Designing a minibinder against an 8-oxo-dGTP diphosphatase

The site on this 8-oxo-dGTP diphosphatase from Candidatus Melainabacteria mixed greasy side chains with the polar backbone of β-strands. A binder had to cover the former without leaving the latter stripped of water and short of hydrogen bonds.

Target: MQKIVVAGFIVKEGKVLLAKRPKSKKLAPDKYHLPGGHVEYGEDLKSALSRELREEFGIDVEVDEPFFSFSYSTEDAHTIGLVCPAAICSSALDLTLNSETDHIVWSDEATLVQSLRPDDHNFLAAKAGFAKLYSSKTNS

Starting 63-residue binder: MSLTDEQFRRVFSFIERNGAFPSSAEGVRPLLELIEFGRSAPPDLSEAEFDRRAAEVVAAAAQ

The predicted pose of the binder on its target:
């Protein structure tokens, strides 16, 4: 099985959103990740991320150009993916969670290791995202 | 740009035969250019011709 995924680096008040899969999920149960999902046939990457975040959290986002790519293989699947910055543009005061997410955390860079192993592509992507964020602030 | 089912399968078949993209910022441009090639490539290219040109696209984007 082959998959294209897209995930979001979503920052609020200097912290990135991480979502934890339920223990009942077949793929990566009980693990934190950058939220996102599969790109459907005929769907562009930014639209796929927007759709997934609306479905999973009830939020609207403005998606920017991808800054990180990854791939991995499991016994049943080969996955490639891209990570995009995304800014919440809805006025929602709360995130809603659907059946894909057990729990969320907002993590700064220093506390990423509490949720993600350093060799995890989610960790590497988040580190790259923070580096890009700091660069943008210094260029103002 | 979006891919049809057939375009998607051609891109993925290339990736399976030619290895995974690394987890990195450097992999972004090659992957995006490969996806665009999958969208724009003539539908009648043989598998070998598609793979050869896809490899050229990926290599050029990686520089």
């Amino acid at each position: 099985m082959q998959k294209i995924v897209v995930a979001g680096f979503i920052v609020k008040e200097g912290k990135v959103l991480l979502a934890k899969r339920p223990k009942s999920k077949k793929l990566a149960p009980d693990k934190y990740h950058l939220p996102g999902g599969h790109v459907e046939y005929g769907e562009d990457l930014k639209s796929a991320l927007s759709r997934e975040l609306r479905e999973e959290f009830g939020i609207d986002v403005e998606v920017d150009e991808p800054f990180f790519s990854f791939s991995y293989s499991t016994e049943d699947a080969h996955t490639i993916g891209l990570v995009c910055p995304a800014a919440i543009c809805s006025s929602a005061l709360d995130l809603t969670l659907n059946s894909e997410t057990d729990h969320i955390v907002w993590s700064d860079e220093a506390t990423l290791v509490q949720s993600l192993r350093p060799d995890d592509h989610n960790f590497l992507a988040a580190k790259a995202g923070f580096a890009k964020l700091y660069s943008s602030k210094t260029n103002s | 740009m979006s891919l049809t089912d057939e375009q998607f399968r051609r891109v993925f078949s290339f990736i399976e035969r030619n290895g995974a993209f690394p987890s990195s910022a450097e992999g972004v441009r090659p992957l995006l250019e490969l996806i665009e090639f999958g969208r724009s490539a003539p539908p009648d290219l043989s598998e070998a011709e598609f793979d050869r040109r896809a490899a050229e696209v990926v290599a050029a984007a990686a520089q």

All structures and changes in binding were computed, and none was confirmed by measurement.

Round 1 made L31E in the binder's second helix, where leucine lay against target L82. Following this substitution, the binder was predicted to bind less tightly than the starting design. No reliable pose emerged, probably because a charge suited this greasy spot poorly.

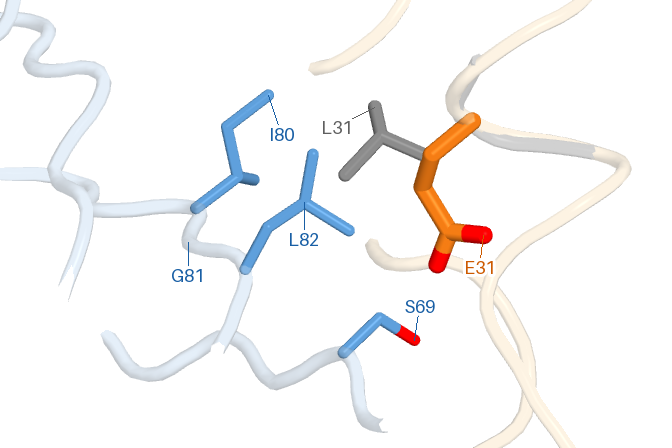
L31E, overlaid on the earlier pose near target I80 and L82, with the old side chain gray, the new one orange and target residues blue. Dashes in these pictures mark polar contacts in a single prediction; the description keeps to bonds found in a majority of the models.

Round 2 combined F8Y, P22T, S23N and A25P. In the first helix, F8 touched target I4 and Y41. In the loop, P22 grazed target S69 and F70, and S23 lay on F68 and F70, while A25 in the second helix brushed F67 and F68. With these applied, predicted binding strengthened, and all four were carried forward.

Y8 kept the same partners, and P25 settled on target F68. T22 and N23 both touched target F70 and hydrogen-bonded to S71, N23 to its backbone, and N23 also paired backbones with S69. Binder E16 lost target Q2, and binder F21 lost its bond to S71. Better pairing along the strand plausibly outweighed the losses, though no substitution could be credited alone.

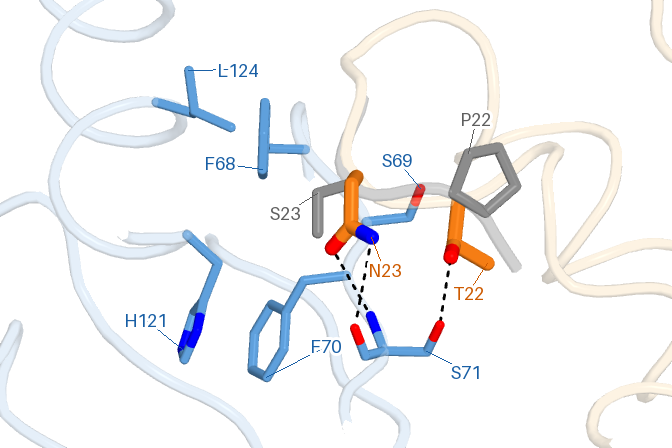
S23N and P22T beside target F68, S69, F70 and S71.

Round 3 tried G27W in the second helix, where glycine just reached target S69. Against the running best, the computed outcome was negative for binding. The pose became uncertain, suggesting too little room for an indole ring.

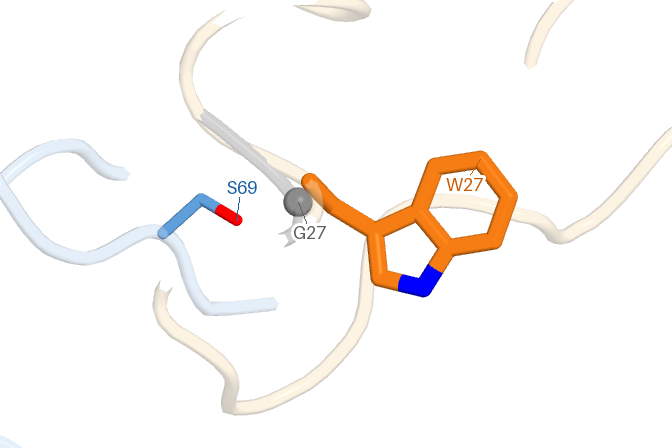
G27W beside target S69.

Round 4 made L31F, replacing the leucine on target L82. The modelled binder bound less tightly. The ring reached target I4 and I80 as well as L82, and the E16 and F21 contacts returned, but T22 lost its bond to target S71 and N23 its backbone pairing with S69. The extra bulk may have shifted the loop along the strand.

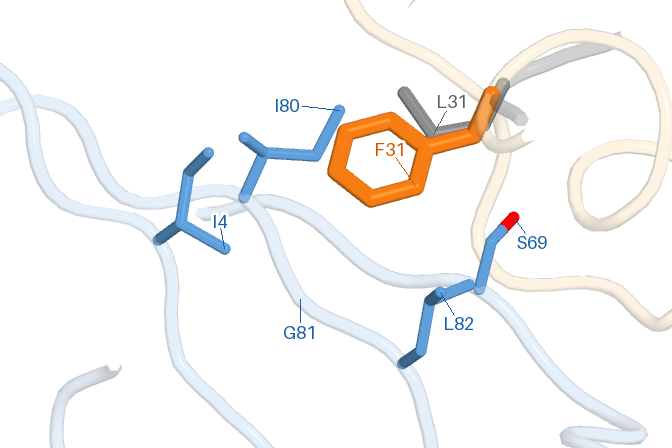
L31F among target I4, I80 and L82.

Round 5 combined F12I, N23D, P25E and L31Q. F12, in the first helix, covered target Q2, K3, I4, H78 and I80. N23 held target S69 to S71, P25 touched F68, and L31 touched L82. Contact with the target was expected to weaken, and no dependable pose was found. Adding polarity beside greasy residues was one possible cause, but the substitutions could not be separated.

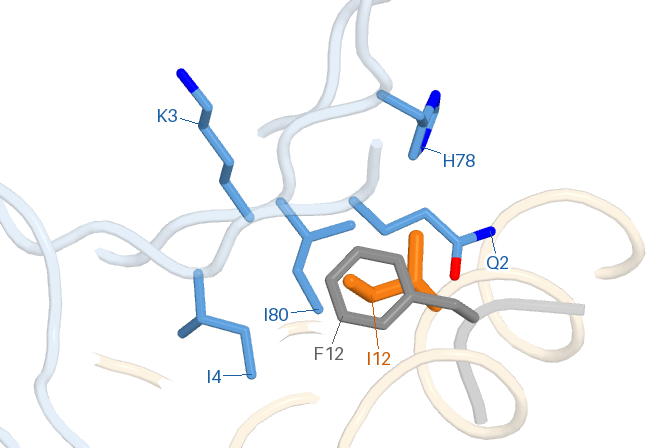
F12I near target Q2, K3, I4, H78 and I80.

Round 6 tried S24Y at a loop serine whose backbone hydrogen-bonded to target S69. The computed outcome was strongly negative for binding, with no settled pose. A large ring probably could not fit where the two backbones met.

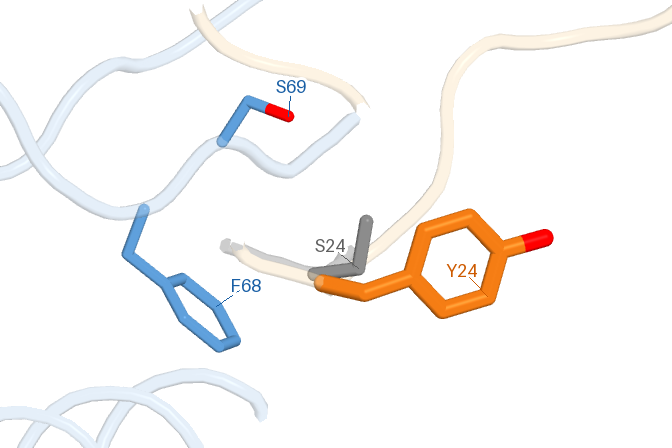
S24Y beside target F68 and S69.

Round 7 made N23G, removing the side chain from a residue that lay on target F70 and bonded to the S69 and S71 backbones. The binder was predicted to bind far less tightly and had no reliable placement. Glycine likely gave up the amide's contacts and loosened the loop.

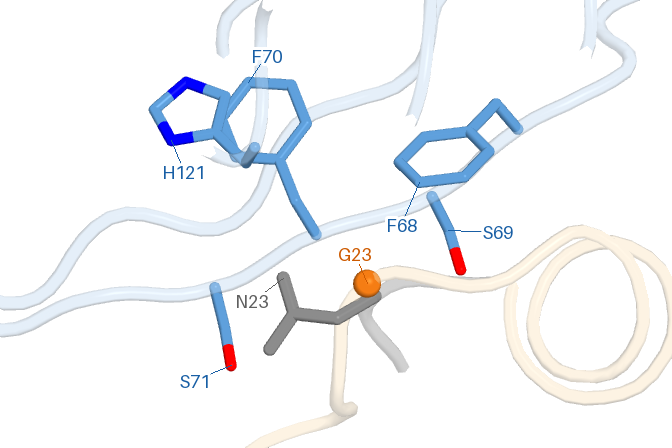
N23G beside target S69, F70 and S71.

Round 8 paired D5T, at a first-helix residue that skimmed target Y41, with N23F, at the asparagine bonded to target S69 and S71. With both applied, modelled binding weakened and the pose was unresolved. Phenylalanine had no side-chain hydrogen bond to offer, although D5T may also have contributed.

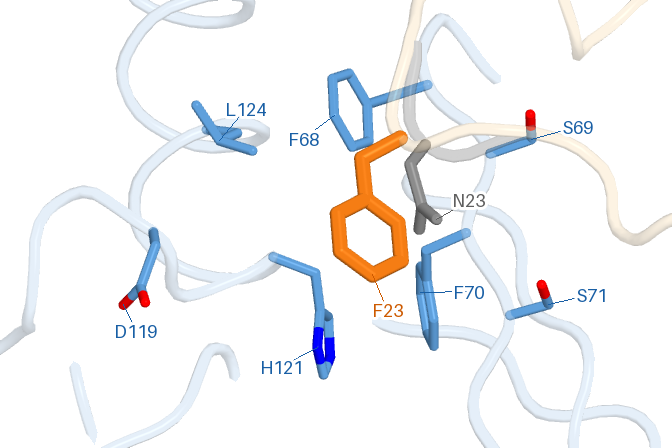
N23F near target S69, F70, S71 and H121.

Round 9 made S24V at the serine paired with target S69. The computed outcome was negative for binding, again without a trustworthy pose. Taken with tyrosine, this suggested that the position needed serine's small size or its hydroxyl.

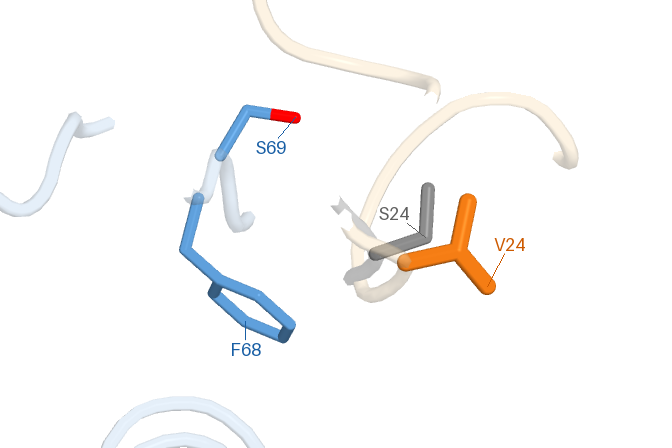
S24V beside target F68 and S69.

Round 10 combined G19P in the loop with V57R in the third helix, and neither original residue steadily touched the target. The binder was predicted to bind far more tightly, and both substitutions were kept. The new residues also stayed clear of the target, but binder D5 gained contact with target M1 and a bond to the Q2 backbone, and binder L31 reached target I80. Proline may have stiffened the loop, or arginine favored the helix, but the contacts did not explain the size of the gain.

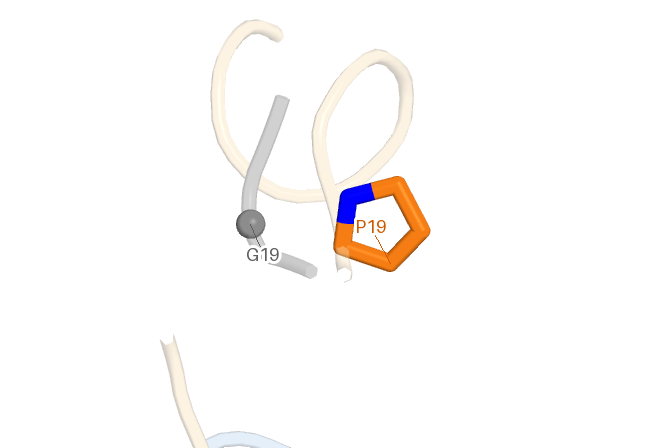
G19P, with no target residue close enough to be drawn.

Round 11 paired S2H, near the N-terminus and against target Y41, with I15Y, in the first helix and against target I80. Predicted binding weakened sharply. H2 added target G42, Y15 added S71, and T22 gained a bond to the S71 backbone. However, T22 left target F70, and D5 lost target M1 and Q2. The larger side chains may have pushed the binder out of its close fit.

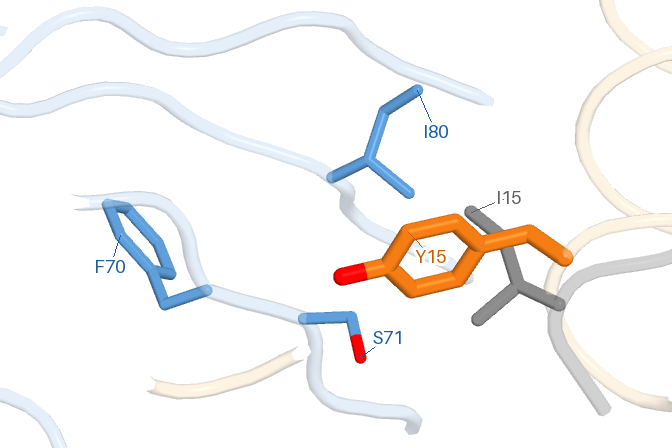
I15Y near target F70, S71 and I80.

Round 12 combined S2A, E16D, N23L and I35L. S2 touched target Y41, and E16 in the first helix grazed S73 and H78. N23 held target S69 to S71, and I35 in the second helix lay on I4. The computed outcome was strongly negative for binding, and no clear pose formed. Loss of the asparagine amide was a likely contributor, though it was not isolated here.

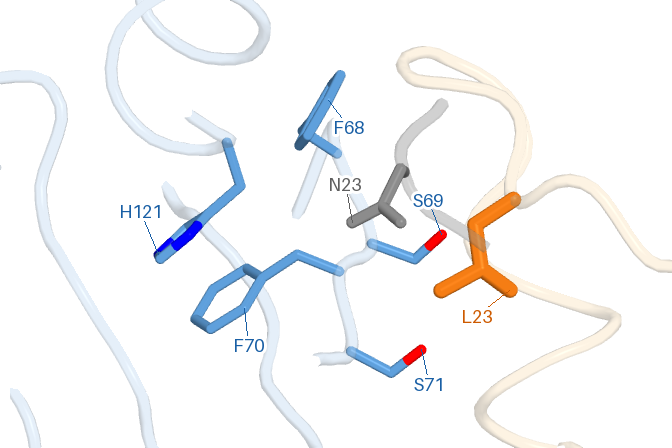
N23L, overlaid on the earlier pose beside target S69, F70 and S71.

Round 13 applied G27W to the newer running best, whose glycine still skimmed target S69. The modelled binder bound far less tightly and could not be placed reliably. Crowding again seemed the likely reason.

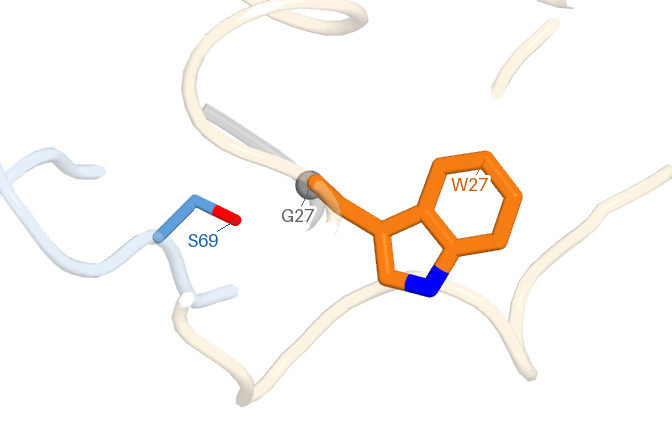
G27W next to target S69.

Round 14 made F12S, where the ring now rested on target H78, T79 and I80. With it applied, predicted binding strengthened, and the substitution was carried forward. Serine only brushed target H78 and I80, but binder I15 and E16 both came to rest on H78, while D5 lost its bond to target Q2. Removing the ring may have let the first helix sit closer.

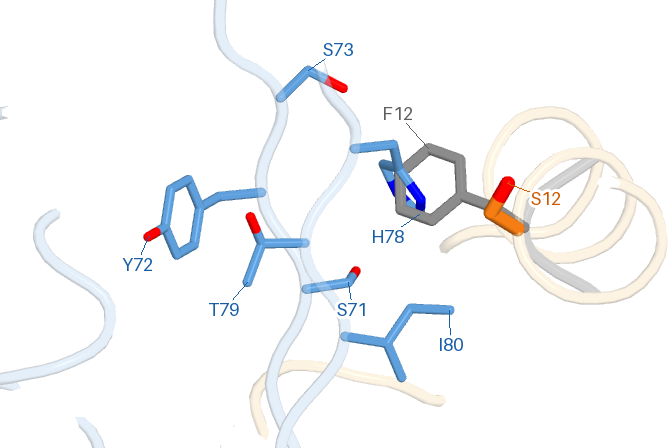
F12S near target H78, T79 and I80.

Round 15 combined M1Y, L3V, D5M and V28I. Binder M1 lay on target I4, V39 and L45, L3 grazed target I4, and D5 touched target M1. V28, in the second helix, nestled among target P66 to S69 and L82. The computed outcome was strongly negative for binding, with no credible pose. Enlarging M1 or V28 could have overfilled a snug site, but the cause remained open.

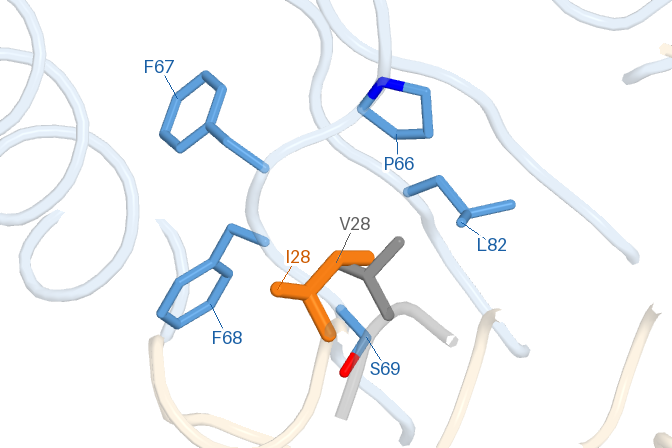
V28I among target P66, F67, F68, S69 and L82.

Round 16 paired N23I, at the asparagine on target S69 to S71, with V28P, at the valine among target P66 to S69 and L82. The binder was predicted to bind far less tightly and had no dependable pose. Isoleucine lacked the amide and proline could have distorted the helix, so either might have been responsible.

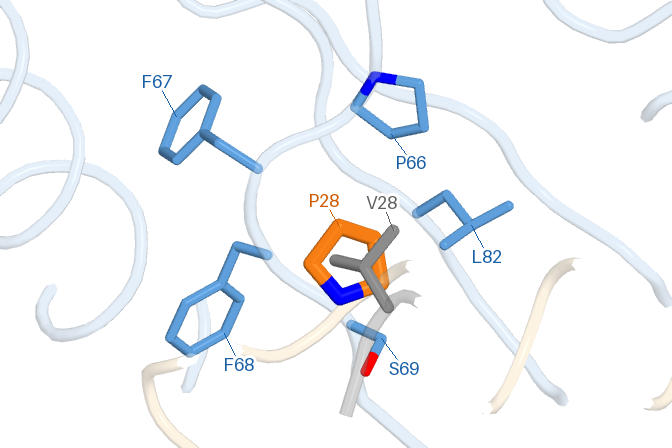
V28P among target P66, F67, F68, S69 and L82.

The best design overall came from round 14 and carried F8Y, F12S, G19P, P22T, S23N, A25P and V57R. Its interface was modelled with confidence, and its predicted binding was far better than that of the starting design.

Final binder: MSLTDEQYRRVSSFIERNPAFTNSPEGVRPLLELIEFGRSAPPDLSEAEFDRRAAERVAAAAQ

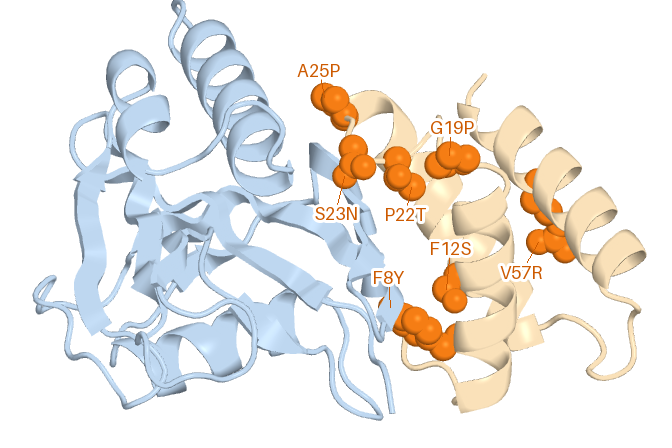
The final complex, with the target pale blue, the binder pale orange and side chains that differ from the start as orange spheres.

The predictions favored a binder loop hydrogen-bonded along target S69 to S71, with threonine at 22, asparagine at 23 and serine at 24. Beside it, they favored compact nonpolar side chains, with P25 on target F68, V28 among P66 to S69 and L82, and L31 on I80 and L82. Binder M1 and I35 covered target I4, I15 lay on H78 and I80, and the final Y8 hydrogen-bonded to the H78 and I80 backbones. Serine did better than phenylalanine at binder position 12, and P19 with R57 helped as a pair without steady target contact. The models argued against replacing N23, against bulk at 24 or 27, and against a charge or a ring at 31. Reaching more target residues did not pay when the loop's fit on the strand was disturbed.